# A minibinder for the Gordonia TY-Chap central domain-containing protein

Target sequence: MANVDAVKSKVQEFLVSNLNNVGLTKDGFTIRNGSAQIFVSVRQWGDKDTLVKFEVPVLFDVPRSPELYEYIAFHASDWVFGTIGLNASDEDPGKVVITLEHSLQGDYLDEPELMEAVRLLAQIGDKIDDELKSQFGGTRFHEDD

Starting minibinder: QDLIYKLFQAENLEELKKRFEELVEYLEEQIEKNPENSKEYYRELPMYRRGYEWQRSRLKKEEQ

All structures and binding effects described here were computed, and none should be taken as an experimental finding.

## Along helix 3

The binder change R43N was predicted to preserve affinity. Arg43, in helix 3, had only grazed the target's Asp144, and asparagine made no lasting contact, so there was probably little to lose. The starting design remained the current lead.

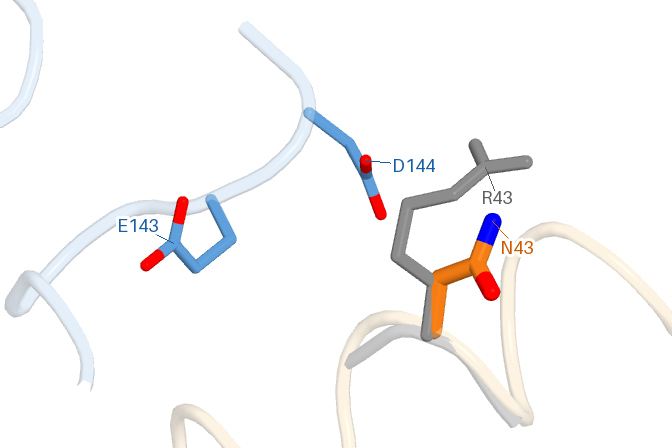
R43N near target Glu143 and Asp144, with the old side chain in gray, the new one in orange and target residues in blue. These views use one predicted model apiece and draw its polar contacts as dashes; the text goes by what most predictions agree on, which may be fewer bonds.

As for K61F, modelled binding was essentially unaffected. The binder's Lys61 had brushed target Asn87, whereas phenylalanine brushed target Arg43, and neighboring Lys60 stopped resting against target Asp90. The ring apparently found nowhere to bury itself, and the change was left behind.

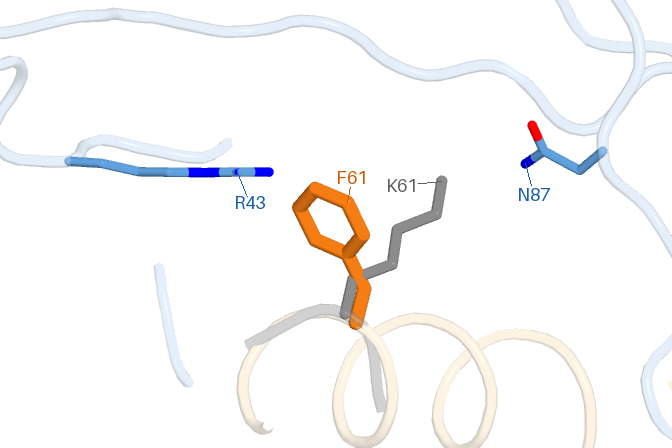
K61F with target Arg43 and Asn87.

With W54M, predicted binding was diminished. The binder's Trp54 had lain against target Phe39, Glu55, Pro57, Phe60 and Thr99. Methionine kept Phe39, Glu55 and Pro57 but fell short of Phe60 and Thr99, and binder Arg50 lost its packing against target Thr139. New salt bridges from binder Lys61 to target Glu55 and Glu101 did not make up the difference. A slim, flexible chain probably could not cover this largely nonpolar surface as the broad indole had, so tryptophan stayed.

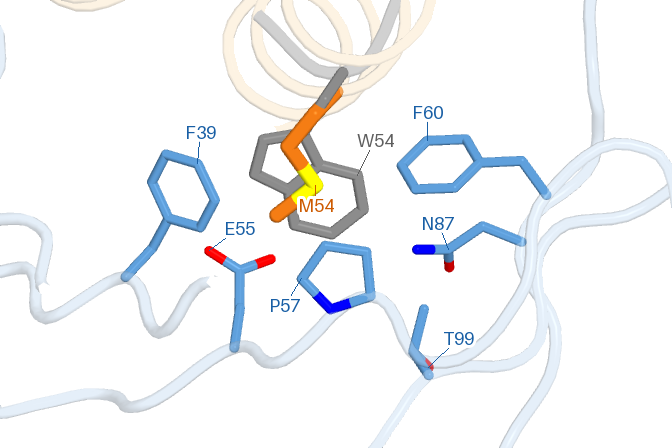
W54M with target Phe39, Glu55, Pro57, Phe60, Asn87 and Thr99.

The design pairing E11A with M47Y was predicted to be affinity-neutral. In the binder loop after helix 1, alanine reduced Glu11's packing against target Lys26 to a glancing touch. In helix 3, tyrosine met target Phe141 and His142 just as Met47 had. Binder Arg43 gained a salt bridge to target Asp145, while binder Arg50 slipped off the Phe141 ring. These shifts may have been minor or may have cancelled, and neither change was kept.

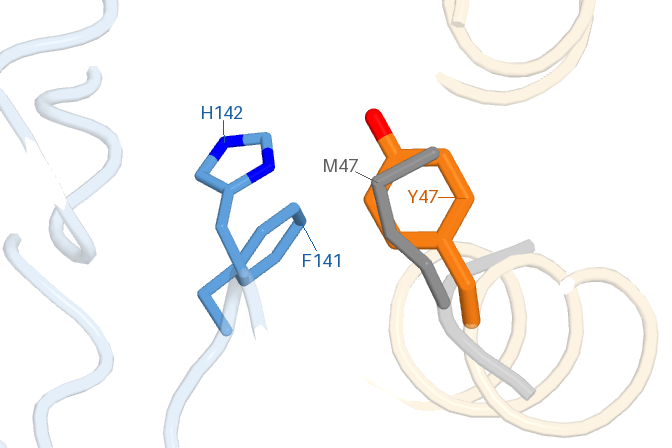
M47Y with target Phe141 and His142.

## Around the target's Lys26 loop

In the case of Q55W, computed binding improved. The binder's Gln55, in helix 3, had scarcely reached target Lys26, but tryptophan settled against Thr25, Lys26 and Phe39. An indole can cover both an aromatic ring and the aliphatic stem of a lysine, and that added burial probably explained the gain. It came even though binder Gln9 lost its contact with target Thr25 and its hydrogen bond to the Leu24 backbone. This design became the current lead.

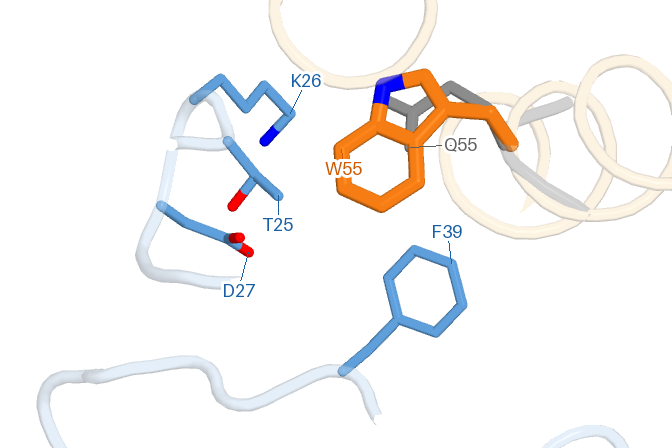
Q55W with target Thr25, Lys26, Asp27 and Phe39.

With E11Y and R49H added, modelled binding looked much the same. Tyrosine leaned on target Lys26 as the binder's Glu11 had, and histidine replaced the salt bridge from helix 3 Arg49 to target Glu91 with a hydrogen bond. Binder Arg58 also came near the positive charge of Lys26. Both new residues kept the old partners, which may explain the flat result, and neither was carried forward.

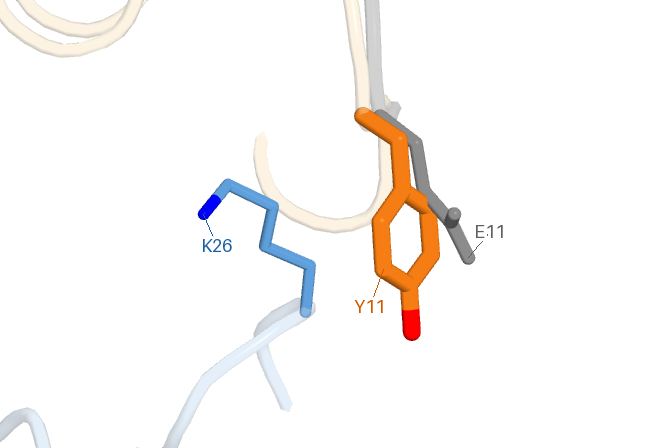
E11Y with target Lys26.

## Facing Phe141 and the acidic loops

The combination of R50D and K61P was predicted to lower affinity sharply. The binder's Arg50 had lain along target Phe60, Thr139 and Phe141 while hydrogen bonding to the backbone of Arg140 and Phe141. Aspartate kept Phe60 and hydrogen bonded to Thr139, but it lost Phe141 and the backbone bonds and put a negative charge beside target Asp61.

Proline gave up only Lys61's faint contact with target Asn87, but it lacks an amide hydrogen and may have distorted the end of helix 3. Consistent with that, binder Trp55 and Leu59 both came away from target Lys26. Either change could have been costly, and both were dropped.

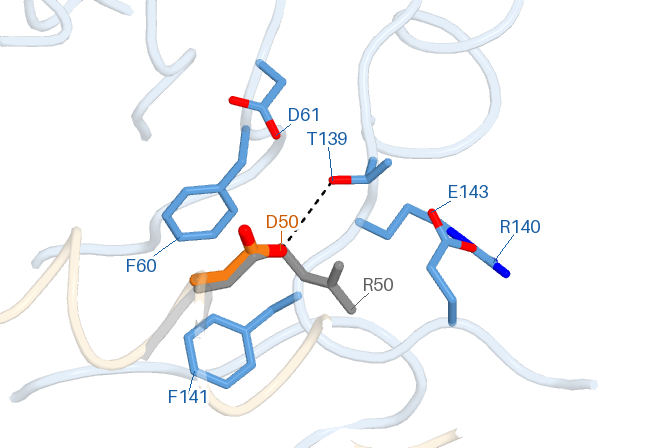
R50D with target Phe60, Asp61, Thr139, Arg140, Phe141 and Glu143.

For M47T, predicted binding held steady. Threonine kept Met47's contact with target Phe141 but not His142, and binder Glu53 came to rest against target Phe60. Since tyrosine had also been tolerated here in a paired design, the position seemed undemanding about size. The current lead kept methionine.

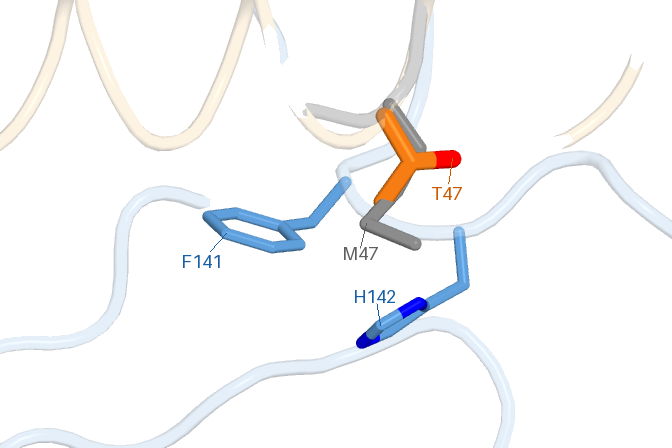
M47T with target Phe141 and His142.

In the presence of E53W and L59R, both in helix 3, modelled binding was greatly diminished. The binder's Glu53 had sat near the negative charges of target Asp61 and Glu91, but it had also hydrogen bonded to Ser89. Tryptophan removed that repulsion along with the bond, keeping only the packing against Glu91.

Arginine exchanged Leu59's contact with target Lys26 for a salt bridge to Asp27, close to the target's positively charged Arg43. Meanwhile binder Arg58 lost its own bridge to Asp27, and binder Glu11 and Trp55 left Lys26. Disruption around that lysine was a plausible cause, though the two changes could not be separated. Neither was kept.

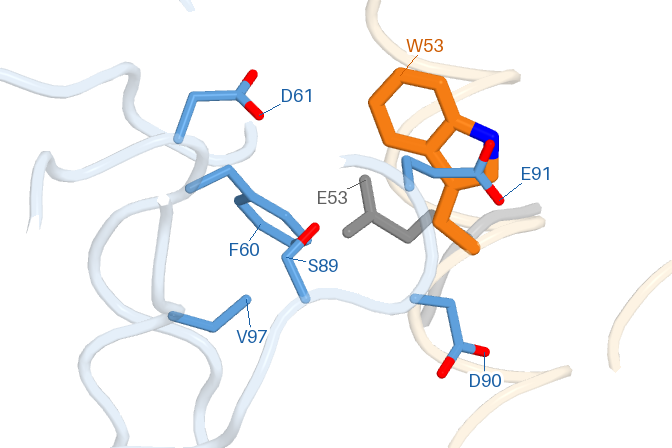
E53W with target Phe60, Asp61, Ser89, Asp90, Glu91 and Val97.

## The binder's periphery and the Asp90 loop

The design carrying Q1E and E62W was predicted to have lower affinity and was set aside. The binder's first residue stayed clear of the target in either form. Near the end of helix 3, Glu62 had formed a salt bridge with target Lys26, despite lying near Asp27. Tryptophan only skimmed target Asp27 and Arg43, and binder Trp55 and Leu59 again lost Lys26. E62W was the likelier cause, perhaps because the glutamate had held the lysine where those side chains could cover it.

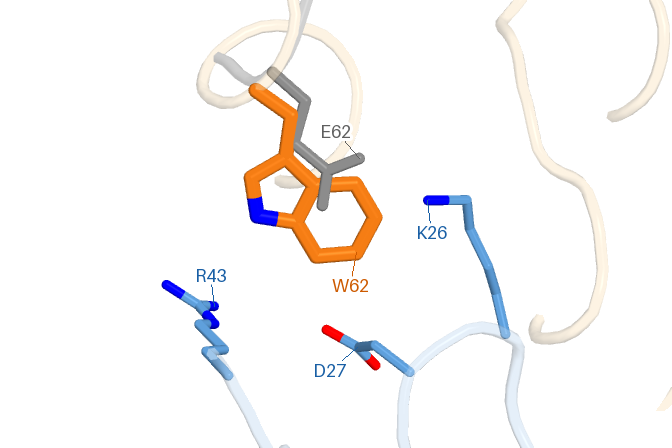
E62W with target Lys26, Asp27 and Arg43.

Turning to R56T, computed binding hardly moved. The binder's Arg56, in helix 3, had formed salt bridges with target Asp90 and Glu91, whereas threonine only just reached Asp90. Those ion pairs apparently contributed little, as often happens where water competes for the charges. The current lead was unchanged.

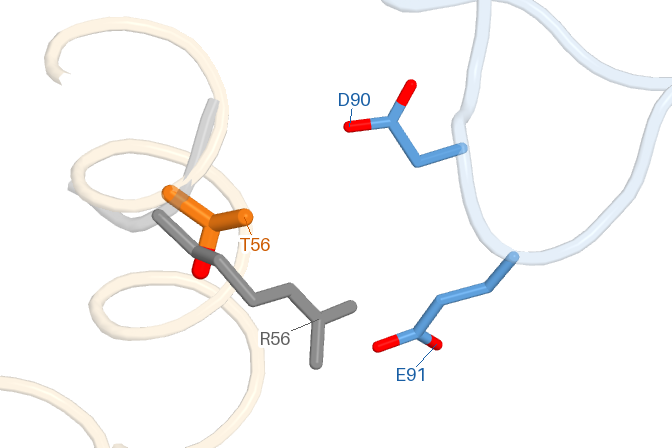
R56T with target Asp90 and Glu91.

With Q30M and E63Q, predicted binding appeared unaffected. Neither binder position, one in helix 2 and the other at the end of helix 3, engaged the target consistently before or after. Neither change was adopted.

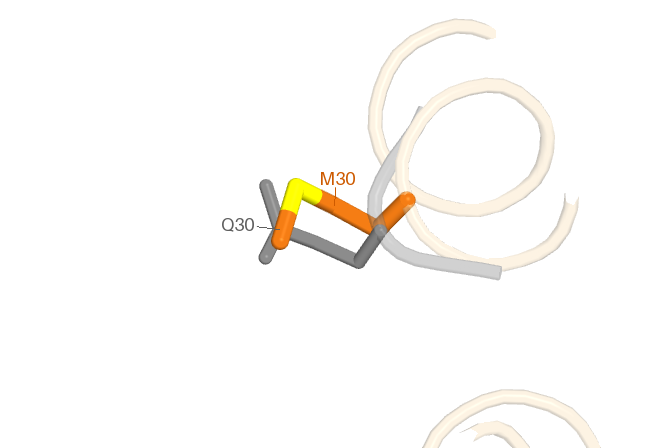
Q30M, with no target residue near enough to be drawn.

The pairing of D2P and R56H was predicted to enhance affinity. Binder position 2 stayed off the target, while histidine replaced Arg56's salt bridges to target Asp90 and Glu91 with a hydrogen bond to Asp90. Proline may have steadied the start of helix 1, or the compact histidine may have bonded at less cost in flexibility. Simply removing arginine had not helped in R56T, and the contacts did not settle which change mattered. Both joined Q55W in the current lead.

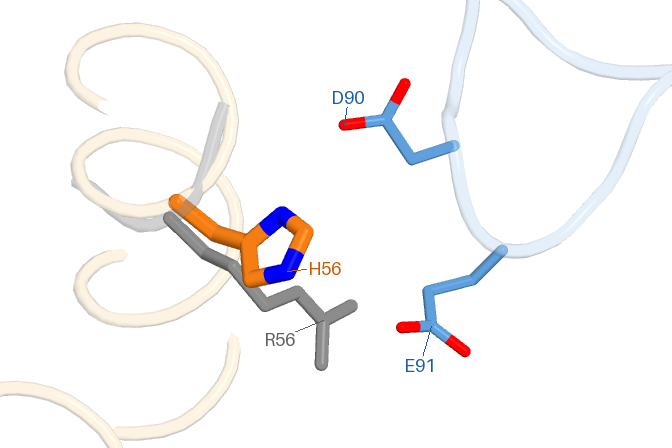
R56H with target Asp90 and Glu91.

## The target's C-terminal tail and Lys26

When M47T was tried on this new background, modelled binding was again unaffected. As before, threonine held target Phe141 and let go of His142, and binder Glu53 met target Phe60. The His142 contact looked dispensable, but the change offered no advantage and was not kept.

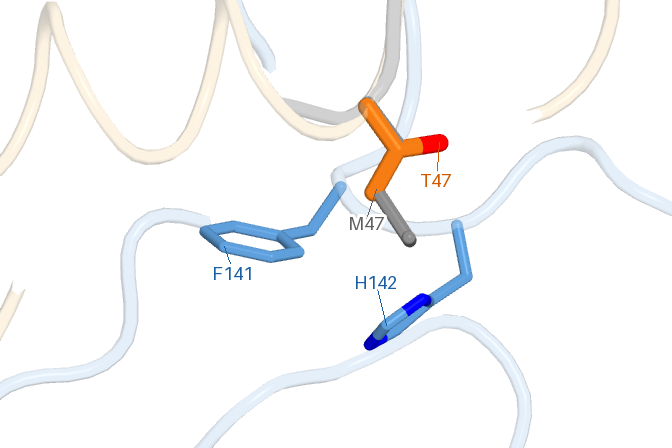
M47T with target Phe141 and His142.

With R43N on the same background, predicted binding also stayed level. The binder lost only its fleeting touch on target Asp144, again suggesting that this position lay outside the working interface. Arginine was retained.

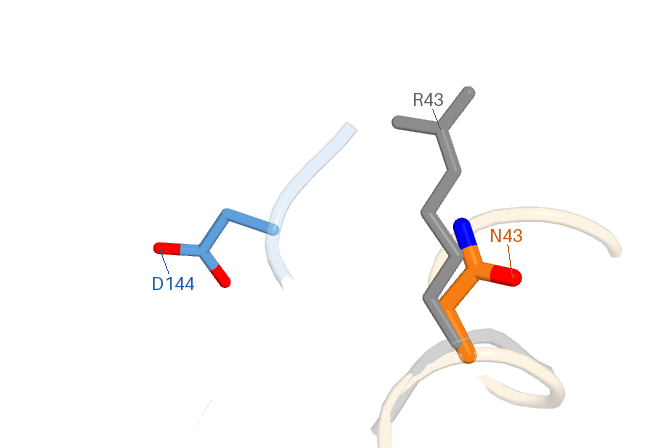
R43N with target Asp144.

The design combining A10R and L59F was predicted to lower affinity severely. In the binder loop after helix 1, arginine grazed target Lys26 as Ala10 had, and in helix 3 phenylalanine rested on Lys26 as Leu59 had. Binder Gln9 even regained its hydrogen bond to the target's Leu24 backbone, and binder Lys61 paired with target Glu101. The contacts did not explain the loss. Crowding or extra positive charge near Lys26 was conceivable, but neither change was tested alone, and both were discarded.

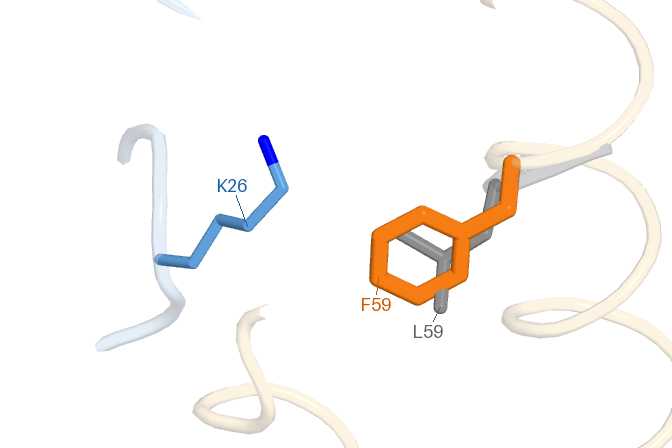
L59F with target Lys26.

## The whole interface

The best design overall carried D2P, Q55W and R56H. It was predicted to bind better than the starting design, with a confidently modelled interface.

Final sequence: QPLIYKLFQAENLEELKKRFEELVEYLEEQIEKNPENSKEYYRELPMYRRGYEWWHSRLKKEEQ

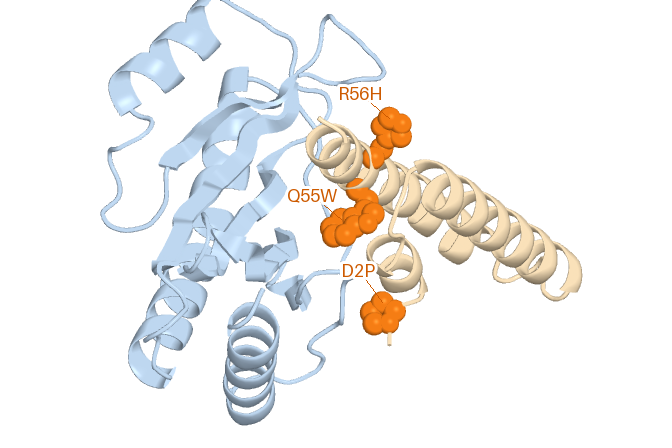
The final complex, with the target in pale blue, the binder in pale orange and the side chains that differ from the start as orange spheres.

The predictions favored large aromatics at binder positions 54 and 55, on the surface around target Phe39. Trp54 reached across to target Pro57, Phe60 and Thr99, and Trp55 covered target Thr25 and Lys26. These were the best-supported preferences, since each was tested alone. Helix 1 supplied Ile4 against target Phe141, Tyr5 hydrogen bonded to Gln37, and Phe8 against Thr25 and Phe39 with a backbone bond to Lys26, though these three were never varied.

On the weaker evidence of paired changes, the predictions favored keeping the binder's Arg50 for the backbone of target Arg140 and Phe141, Glu53 for target Ser89, and Leu59 and Glu62 for target Lys26. Pro2 and His56 were favored together, while binder positions 43 and 47 were permissive. The models argued against shrinking Trp54, against an acid at position 50 combined with proline in helix 3, and against the designs that put bulkier residues at 59 or 62. Above all, they favored a binder that covered the Phe39 surface and left the packing around target Lys26 intact.